# Mutating a minibinder against a *Patulibacter* SCP2 domain-containing protein

The binder covers a largely helical surface of an SCP2 domain-containing protein from *Patulibacter*, where nonpolar side chains are bordered by charged ones. No binding was measured; every structure and effect described here is a model's prediction.

Target, possibly one domain of the protein: MPEPFRSPEELREVIDRLLAAMLRDELLIPRFAHYRVSHELRVTDTDQVLQARSLPPGSAVSGEWHWPETREQRWPVAVRFAMSADVMNRYLHGREPLVLAVARRRIRVSGDVKAALGIIPLRERTTELYEQLVATDYPHLAL

Starting binder: SKDEIKEDIELIKQLIELLDELKKVLEKMLEDGEISKEEYEKEIKEIKTKMEILYEMKKELKKKL

Folding the sequences together gives this model.
Amino acid sequence: MPEPFRSPEELREVIDRLLAAMLRDELLIPRFAHYRVSHELRVTDTDQVLQARSLPPGSAVSGEWHWPETREQRWPVAVRFAMSADVMNRYLHGREPLVLAVARRRIRVSGDVKAALGIIPLRERTTELYEQLVATDYPHLAL
Amino acid sequence: SKDEIKEDIELIKQLIELLDELKKVLEKMLEDGEISKEEYEKEIKEIKTKMEILYEMKKELKKKL
């Protein structure tokens, strides 16, 4: 049970909706292209793996994501994160600062740690979108 | 163990270096008009707070060596 999410399916649904909103957002679209996202996130409670990456400049869609179920389905990524579902919810709310979470071993990071800087220009707007989504449709995820 | 403490100290050093690099990114964003001066000053203050916490963590770990 990936608390505070009600199920692995809900966790995926919430993240899918967040990423879809991000890729439609006029502020985030050019930042995806410019900062070259290449990230993996593993939810340690469920072993769900999310991978997200930027697409070439000028495409109608600035990035893409998927949920590989096997190692063979995984893309190469620059940086990998691992965290619990609870830590992920806190992080998306902007209440789990990445650098301190890594120092305190609540988020594990591997690969090219400098590539994690690519999420900084996305952070504030992503939190706004996440909190709007949660307030509207998933109030049990609110903090 | 003392080997684990040394690894934690090295991780904290790397995180401090990462925060220094973040300052450079924020400065570039300000120059390019991507963030306001108010947003820039807020982010710099948060970085300073995080660095103070990391320095204190490093100091406490060194006491255990």
């Amino acid at each position: 049970m990936p608390e505070p999410f009600r199920s692995p399916e809900e966790l995926r649904e919430v993240i899918d909706r967040l990423l879809a909103a991000m890729l439609r957002d006029e502020l985030l679209i050019p930042r995806f292209a410019h900062y070259r996202v290449s990230h993996e996130l593993r939810v340690t409670d469920t072993d769900q793996v999310l991978q997200a990456r930027s697409l070439p400049p000028g495409s109608a869609v600035s990035g893409e994501w998927h949920w590989p179920e096997t190692r063979e389905q995984r893309w190469p990524v620059a940086v990998r994160f691992a965290m619990s579902a609870d830590v992920m919810n806190r992080y998306l709310h902007g209440r789990e600062p990445l650098v301190l979470a890594v120092a305190r071993r609540r988020i594990r990071v591997s690969g090219d740690v400098k590539a994690a800087l690519g999420i900084i220009p996305l952070r504030e707007r992503t939190t706004e979108l996440y909190e709007q989504l949660v307030a509207t449709d998933y109030p049990h995820l609110a903090l | 163990s003392k080997d684990e403490i040394k690894e934690d100290i090295e991780l904290i050093k790397q995180l401090i270096e990462l925060l220094d690099e973040l300052k450079k990114v924020l400065e570039k964003m300000l120059e390019d008009g991507e963030i306001s001066k108010e947003e820039y000053e807020k982010e710099i203050k948060e970085i300073k707070t995080k660095m103070e916490i990391l320095y204190e963590m490093k100091k406490e770990l060194k006491k255990k060596l």

The binder has 65 residues, forming two helices joined by a loop. Each round mutates the parent sequence, the best design so far.

## Phenylalanine in place of Leu54

By the model's reckoning, the Phe54 variant binds more weakly than the parent. Leu54, on the second helix, packs against the target's Leu100. The variant cannot be placed reliably, perhaps because a rigid ring fits poorly there.

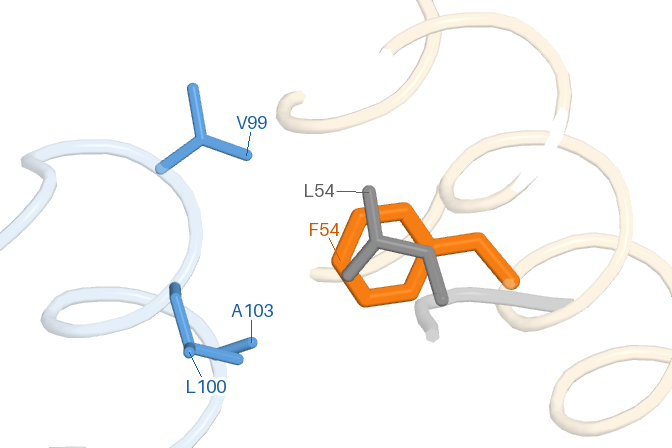
Phenylalanine (orange) in place of Leu54 (gray), beside target Val99, Leu100 and Ala103 (blue). Here and below, any dashes link polar atoms that lie close in one sampled model; the description keeps to bonds found in a majority of the models.

## Tyrosine in place of Leu19, arginine in place of Glu34

The Tyr19/Arg34 variant should bind less tightly than the parent. Leu19, on the first helix, touches target Val99, while Glu34, in the loop, hydrogen-bonds to target Arg31 and Tyr35. The variant's position is uncertain; either added bulk or reversed charge could be responsible.

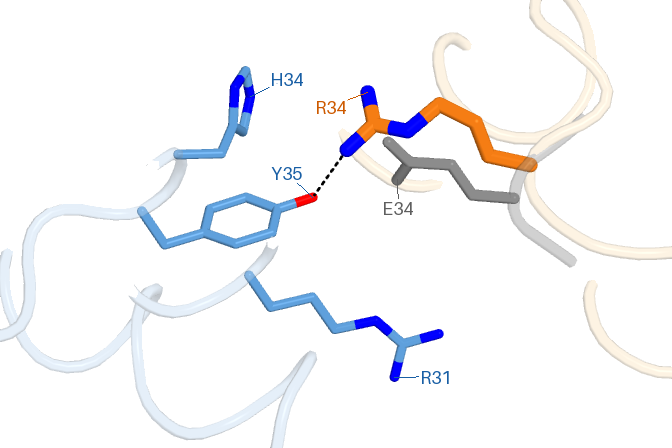
Arginine in place of Glu34, near target Arg31, His34 and Tyr35.

## Phenylalanine in place of Leu15, tryptophan in place of Leu18

This aromatic pair gives a looser predicted binder. On the first helix, Leu15 meets target Val99, Val102 and Ala103, and Leu18 meets target Lys114 and Leu117. No dependable arrangement emerges, possibly because the rings crowd the interface.

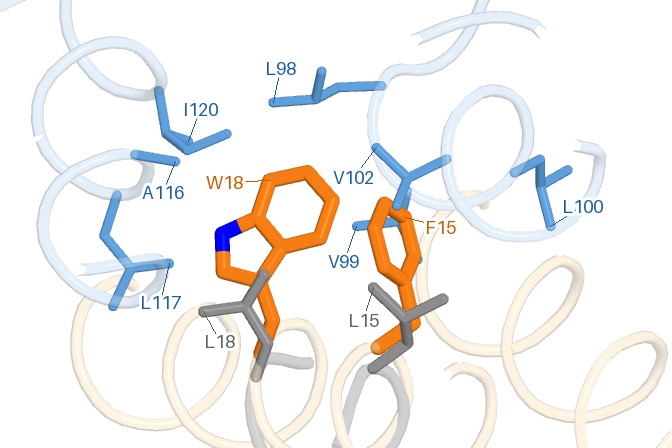
Phe15 and Trp18, overlaid on the parent's pose near target Val99, Val102 and Leu117.

## Isoleucine in place of Leu11, serine in place of Met57

The model rates the Ile11/Ser57 variant a weaker binder. Leu11 rests on target Val102 and Arg105, and Met57 on target Ala103. The variant docks ambiguously; reshaping one nonpolar contact and shortening another may loosen this end of both helices.

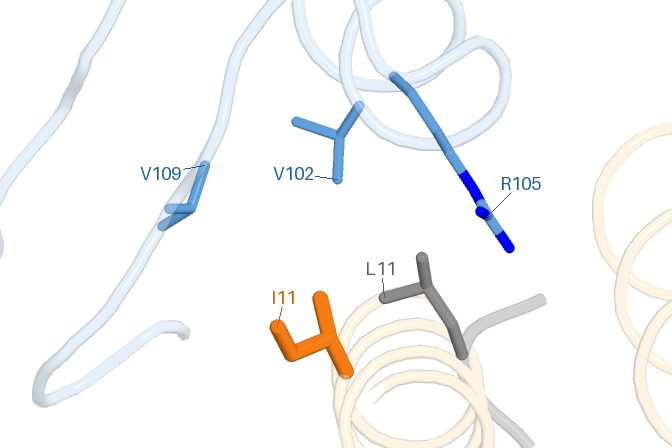
Isoleucine in place of Leu11, near target Val102, Arg105 and Val109.

## Lysine in place of Leu19, proline in place of Leu54

The Lys19/Pro54 variant should hold the target less tightly. The leucines cover target Val99 and Leu100, respectively. Lysine brings charge to a nonpolar patch and proline disrupts helices, so either might explain why no convincing complex forms.

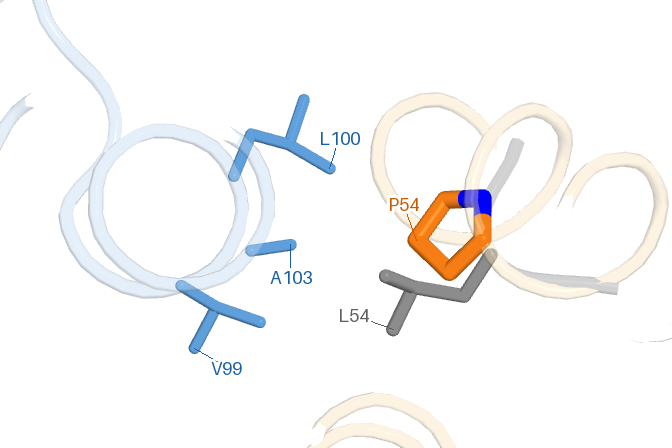
Proline in place of Leu54, overlaid on the parent's pose near target Val99 and Leu100.

## Isoleucine in place of Lys2, glutamine in place of Glu43

Together, Ile2 and Gln43 yield a far tighter predicted binder. Position 2 makes no lasting target contact with either residue. Glu43, on the second helix, forms a salt bridge with target Arg123 but lies near the like-charged Glu124; neutral glutamine only grazes both. Binder Met29 also gains contact with target Tyr35. Relieved repulsion may help, but neither mutation is tested alone. Both enter the parent sequence.

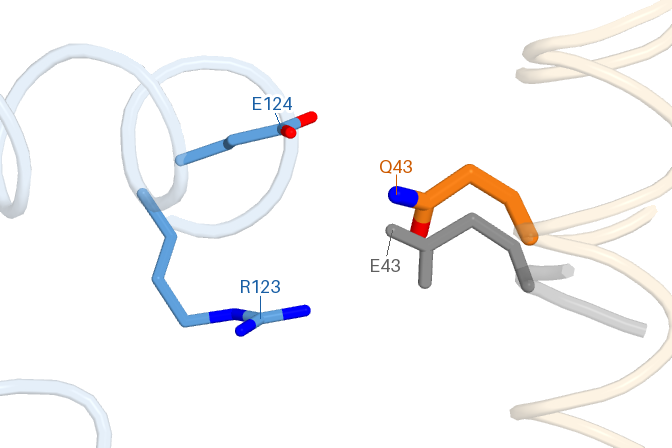
Glutamine in place of Glu43, beside target Arg123 and Glu124.

## Asparagine in place of Leu54

By the model's reckoning, the Asn54 variant is far weaker than the new parent. It has no trustworthy pose. A polar amide is presumably a poor substitute for leucine against target Leu100.

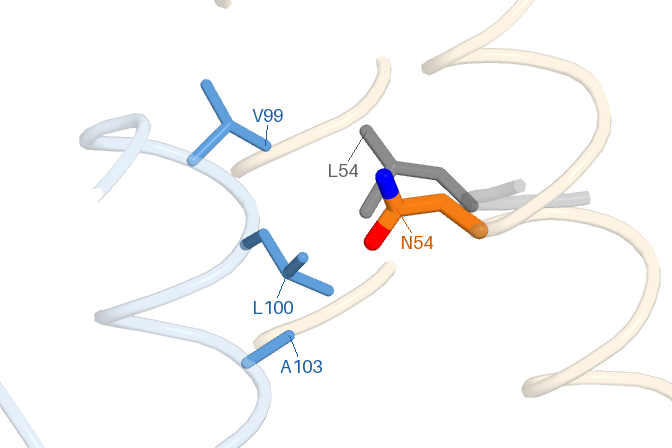
Asparagine in place of Leu54, near target Val99, Leu100 and Ala103.

## Valine in place of Leu15, leucine in place of Met29

The Val15/Leu29 variant should bind far less tightly. Leu15 fills the patch around target Val99, while Met29, late in the first helix, reaches target Tyr35 and Pro121. Both replacements have less reach, but with the variant's placement unresolved, neither can be singled out.

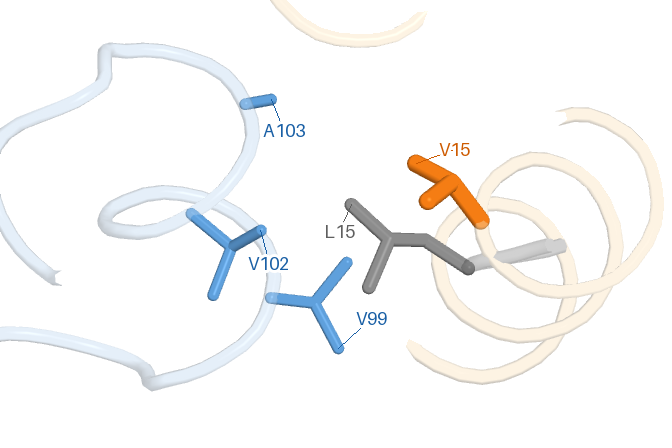
Valine in place of Leu15, near target Val99, Val102 and Ala103.

## Valine in place of Leu54

Valine here makes a far looser predicted binder, with no clear docking position. It is nonpolar but shorter, and less suited to helices. Alongside the other replacements, this suggests that packing on target Leu100 requires leucine's shape as well as its hydrophobicity.

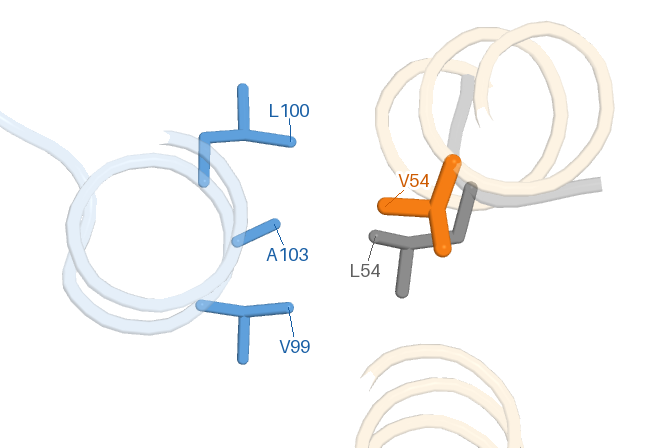
Valine in place of Leu54, near target Val99, Leu100 and Ala103.

## Isoleucine in place of Leu15 and Leu18

The model judges this variant a far weaker binder and cannot position it with confidence. The leucines bridge the target helices bearing Val99 and Leu117. Isoleucine has the same volume but branches nearer the backbone, so shape or helix stability probably matters at one or both positions.

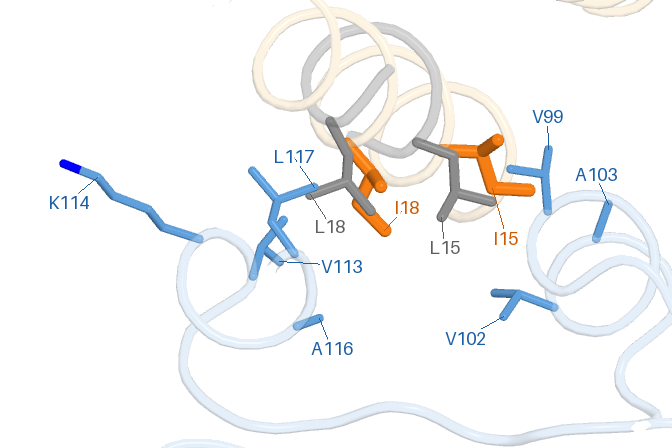
Ile15 and Ile18, near target Val99, Val102, Val113 and Leu117.

## Isoleucine in place of Met29

The Ile29 variant should bind less tightly. Like methionine, isoleucine packs against target Tyr35 and Pro121, so the contacts do not explain the loss.

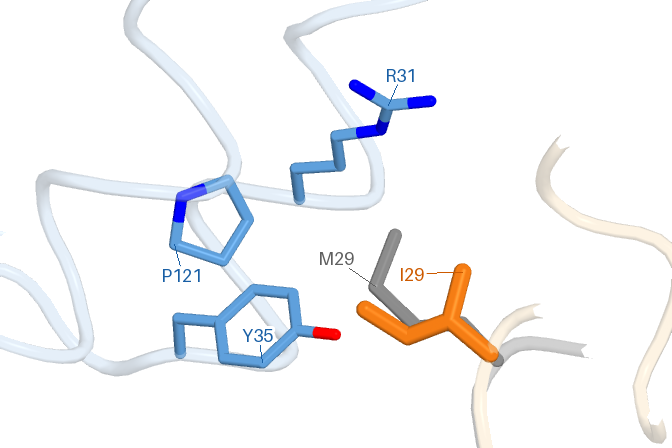
Isoleucine in place of Met29, near target Arg31, Tyr35 and Pro121.

## Serine in place of Leu18, glutamate in place of Lys42

This pair produces a far looser predicted binder, whose orientation is uncertain. Leu18 covers target Val113, Lys114 and Leu117, and Lys42, on the second helix, pairs with target Glu124. Serine offers little nonpolar surface and glutamate would repel Glu124; both could contribute.

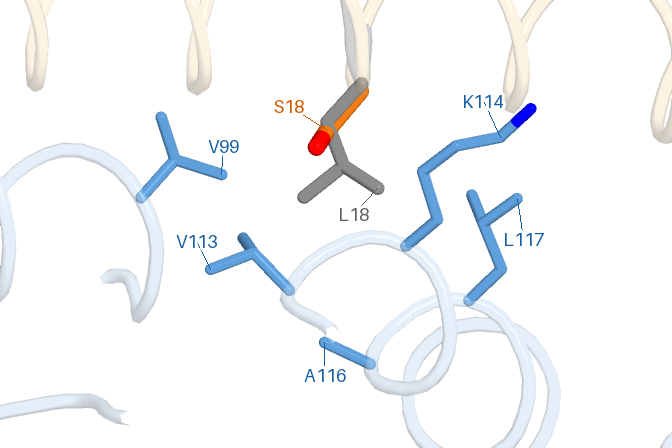
Serine in place of Leu18, overlaid on the parent's pose near target Val113, Lys114 and Leu117.

## Phenylalanine in place of Val25, aspartate in place of Glu34

By the model's reckoning, the Phe25/Asp34 variant is a stronger binder. Phe25, on the first helix, keeps valine's contact with target Tyr35. Asp34 loses the loop's hydrogen bonds and merely brushes target Arg31 and His34, while binder Met29 leaves target Pro121. The larger ring may pack better, though its effect is not isolated. Both mutations are retained.

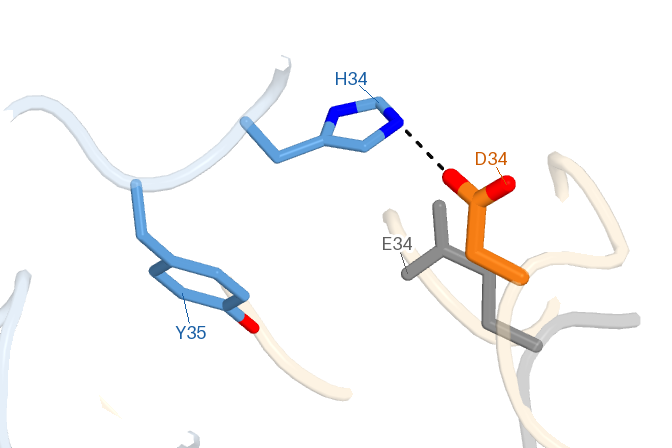
Aspartate in place of Glu34, near target His34 and Tyr35.

## Glutamate in place of Gln43, asparagine in place of Lys50

The Glu43/Asn50 variant should bind more tightly. Restored Glu43 regains its salt bridge with target Arg123, and Asn50, like lysine, touches target Leu100. Binder Asp34 gains hydrogen bonds to target Arg31 and Tyr35, and binder Met29 returns to target Pro121. Removing charge beside a nonpolar patch may help, and the result cautions against crediting Gln43 for the earlier gain. Both mutations carry forward.

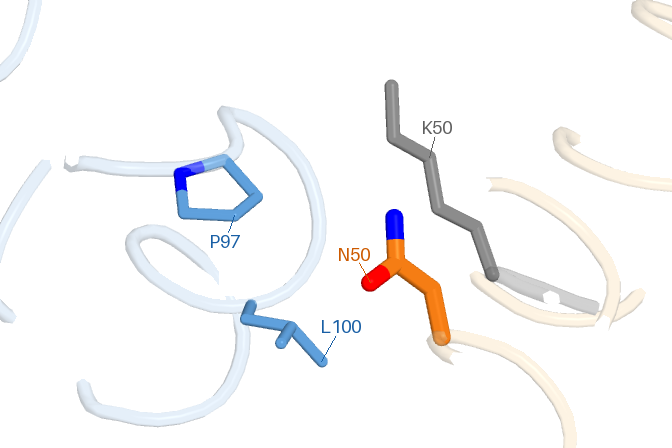
Asparagine in place of Lys50, near target Pro97 and Leu100.

## Tyrosine in place of Glu46

Tyr46 makes a tighter predicted binder. On the second helix, it exchanges glutamate's salt bridge with target Arg123 for packing against Pro97, Ile120 and Arg123 itself. Binder Leu18, Leu22 and Phe25 gain contacts with target Ala116, Pro121 and His34, respectively, although some others lapse. Covering nonpolar surface seems worth more here than the charge pair, and Tyr46 joins the parent sequence.

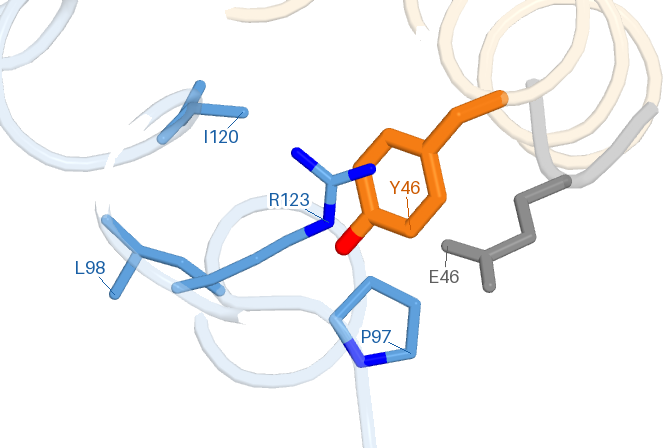
Tyrosine in place of Glu46, near target Pro97, Leu98, Ile120 and Arg123.

## Phenylalanine in place of Leu18

The model finds the Phe18 variant a weaker binder. The ring keeps target Ala116 and Leu117 but trades Lys114 and Ile120 for Val99 and Val113. Binder Phe25 and Met29 shift from target His34 toward Pro121, suggesting that the extra bulk reseats the first helix.

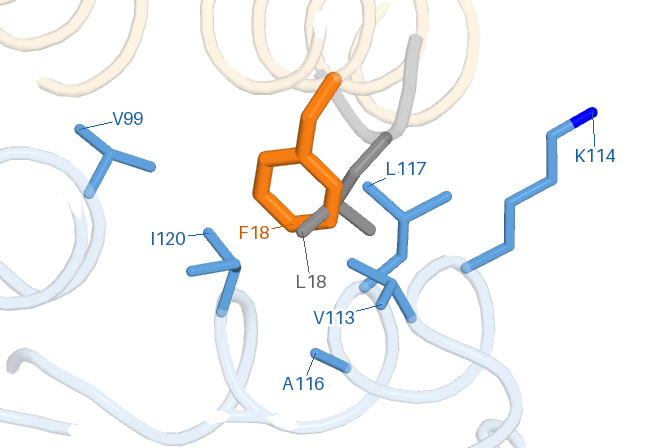
Phenylalanine in place of Leu18, near target Val99, Val113, Leu117 and Ile120.

## Arginine in place of Asp32 and Lys42

The double arginine variant should bind less tightly. Arg32, at the first helix's end, adds a hydrogen bond to target Tyr35 where aspartate had no stable contact, and Arg42 preserves the salt bridge with target Glu124. However, binder Leu18 loses target Ala116, and binder Phe25 loses target His34 and Leu117. That packing may outweigh the new bond.

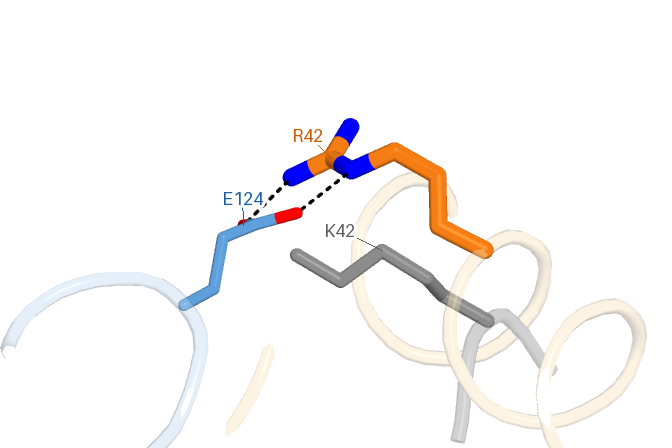
Arginine in place of Lys42, beside target Glu124.

## Aspartate in place of Glu7, isoleucine in place of Leu22

These first-helix mutations give a looser predicted binder. Either acid at position 7 scarcely reaches target Arg105. Ile22 keeps target Leu117 and Ile120 but loses Pro121, and binder Leu18 loses target Lys114 and Ala116. Altered branching is a plausible but unisolated cause.

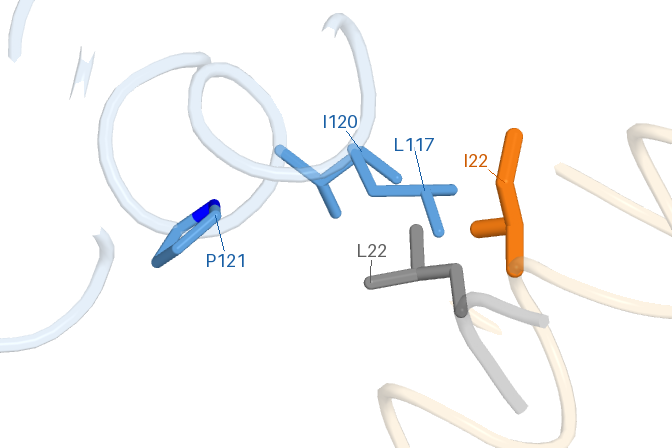
Isoleucine in place of Leu22, near target Leu117, Ile120 and Pro121.

## The resulting design

The best design carries Ile2, Phe25, Asp34, Tyr46 and Asn50, with Glu43 restored. It is predicted to bind far more strongly than the starting design, through a confidently modelled interface.

Final binder: SIDEIKEDIELIKQLIELLDELKKFLEKMLEDGDISKEEYEKEIKYIKTNMEILYEMKKELKKKL

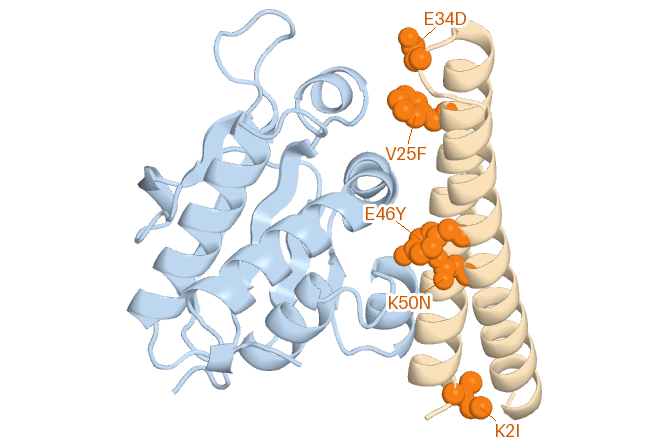
The final complex, with the target pale blue, the binder pale orange and side chains differing from the start as orange spheres.

## What this target wants from a binder

The predictions favor a leucine-rich core: binder positions 11, 15, 19 and 54 on the target patch around Val99, Leu100 and Val102, and positions 18 and 22 around target Leu117 and Ile120. The evidence is most direct for Leu54 and Leu18, each also replaced alone. Methionine is preferred to isoleucine at 29.

Rings are favored selectively: tyrosine at 46, against target Pro97 and Ile120, and, less certainly, phenylalanine at 25, against target His34 and Tyr35. Neutral asparagine suits position 50, though it too was tested only in a pair. At the rim, binder Asp8, Glu17, Glu39, Lys42 and Glu43 complement target Arg105, Lys114, Arg31, Glu124 and Arg123, respectively.

The predictions argue against replacing the core leucines with aromatic, polar or β-branched residues, or with proline, and against adding polar contacts at the expense of nonpolar packing.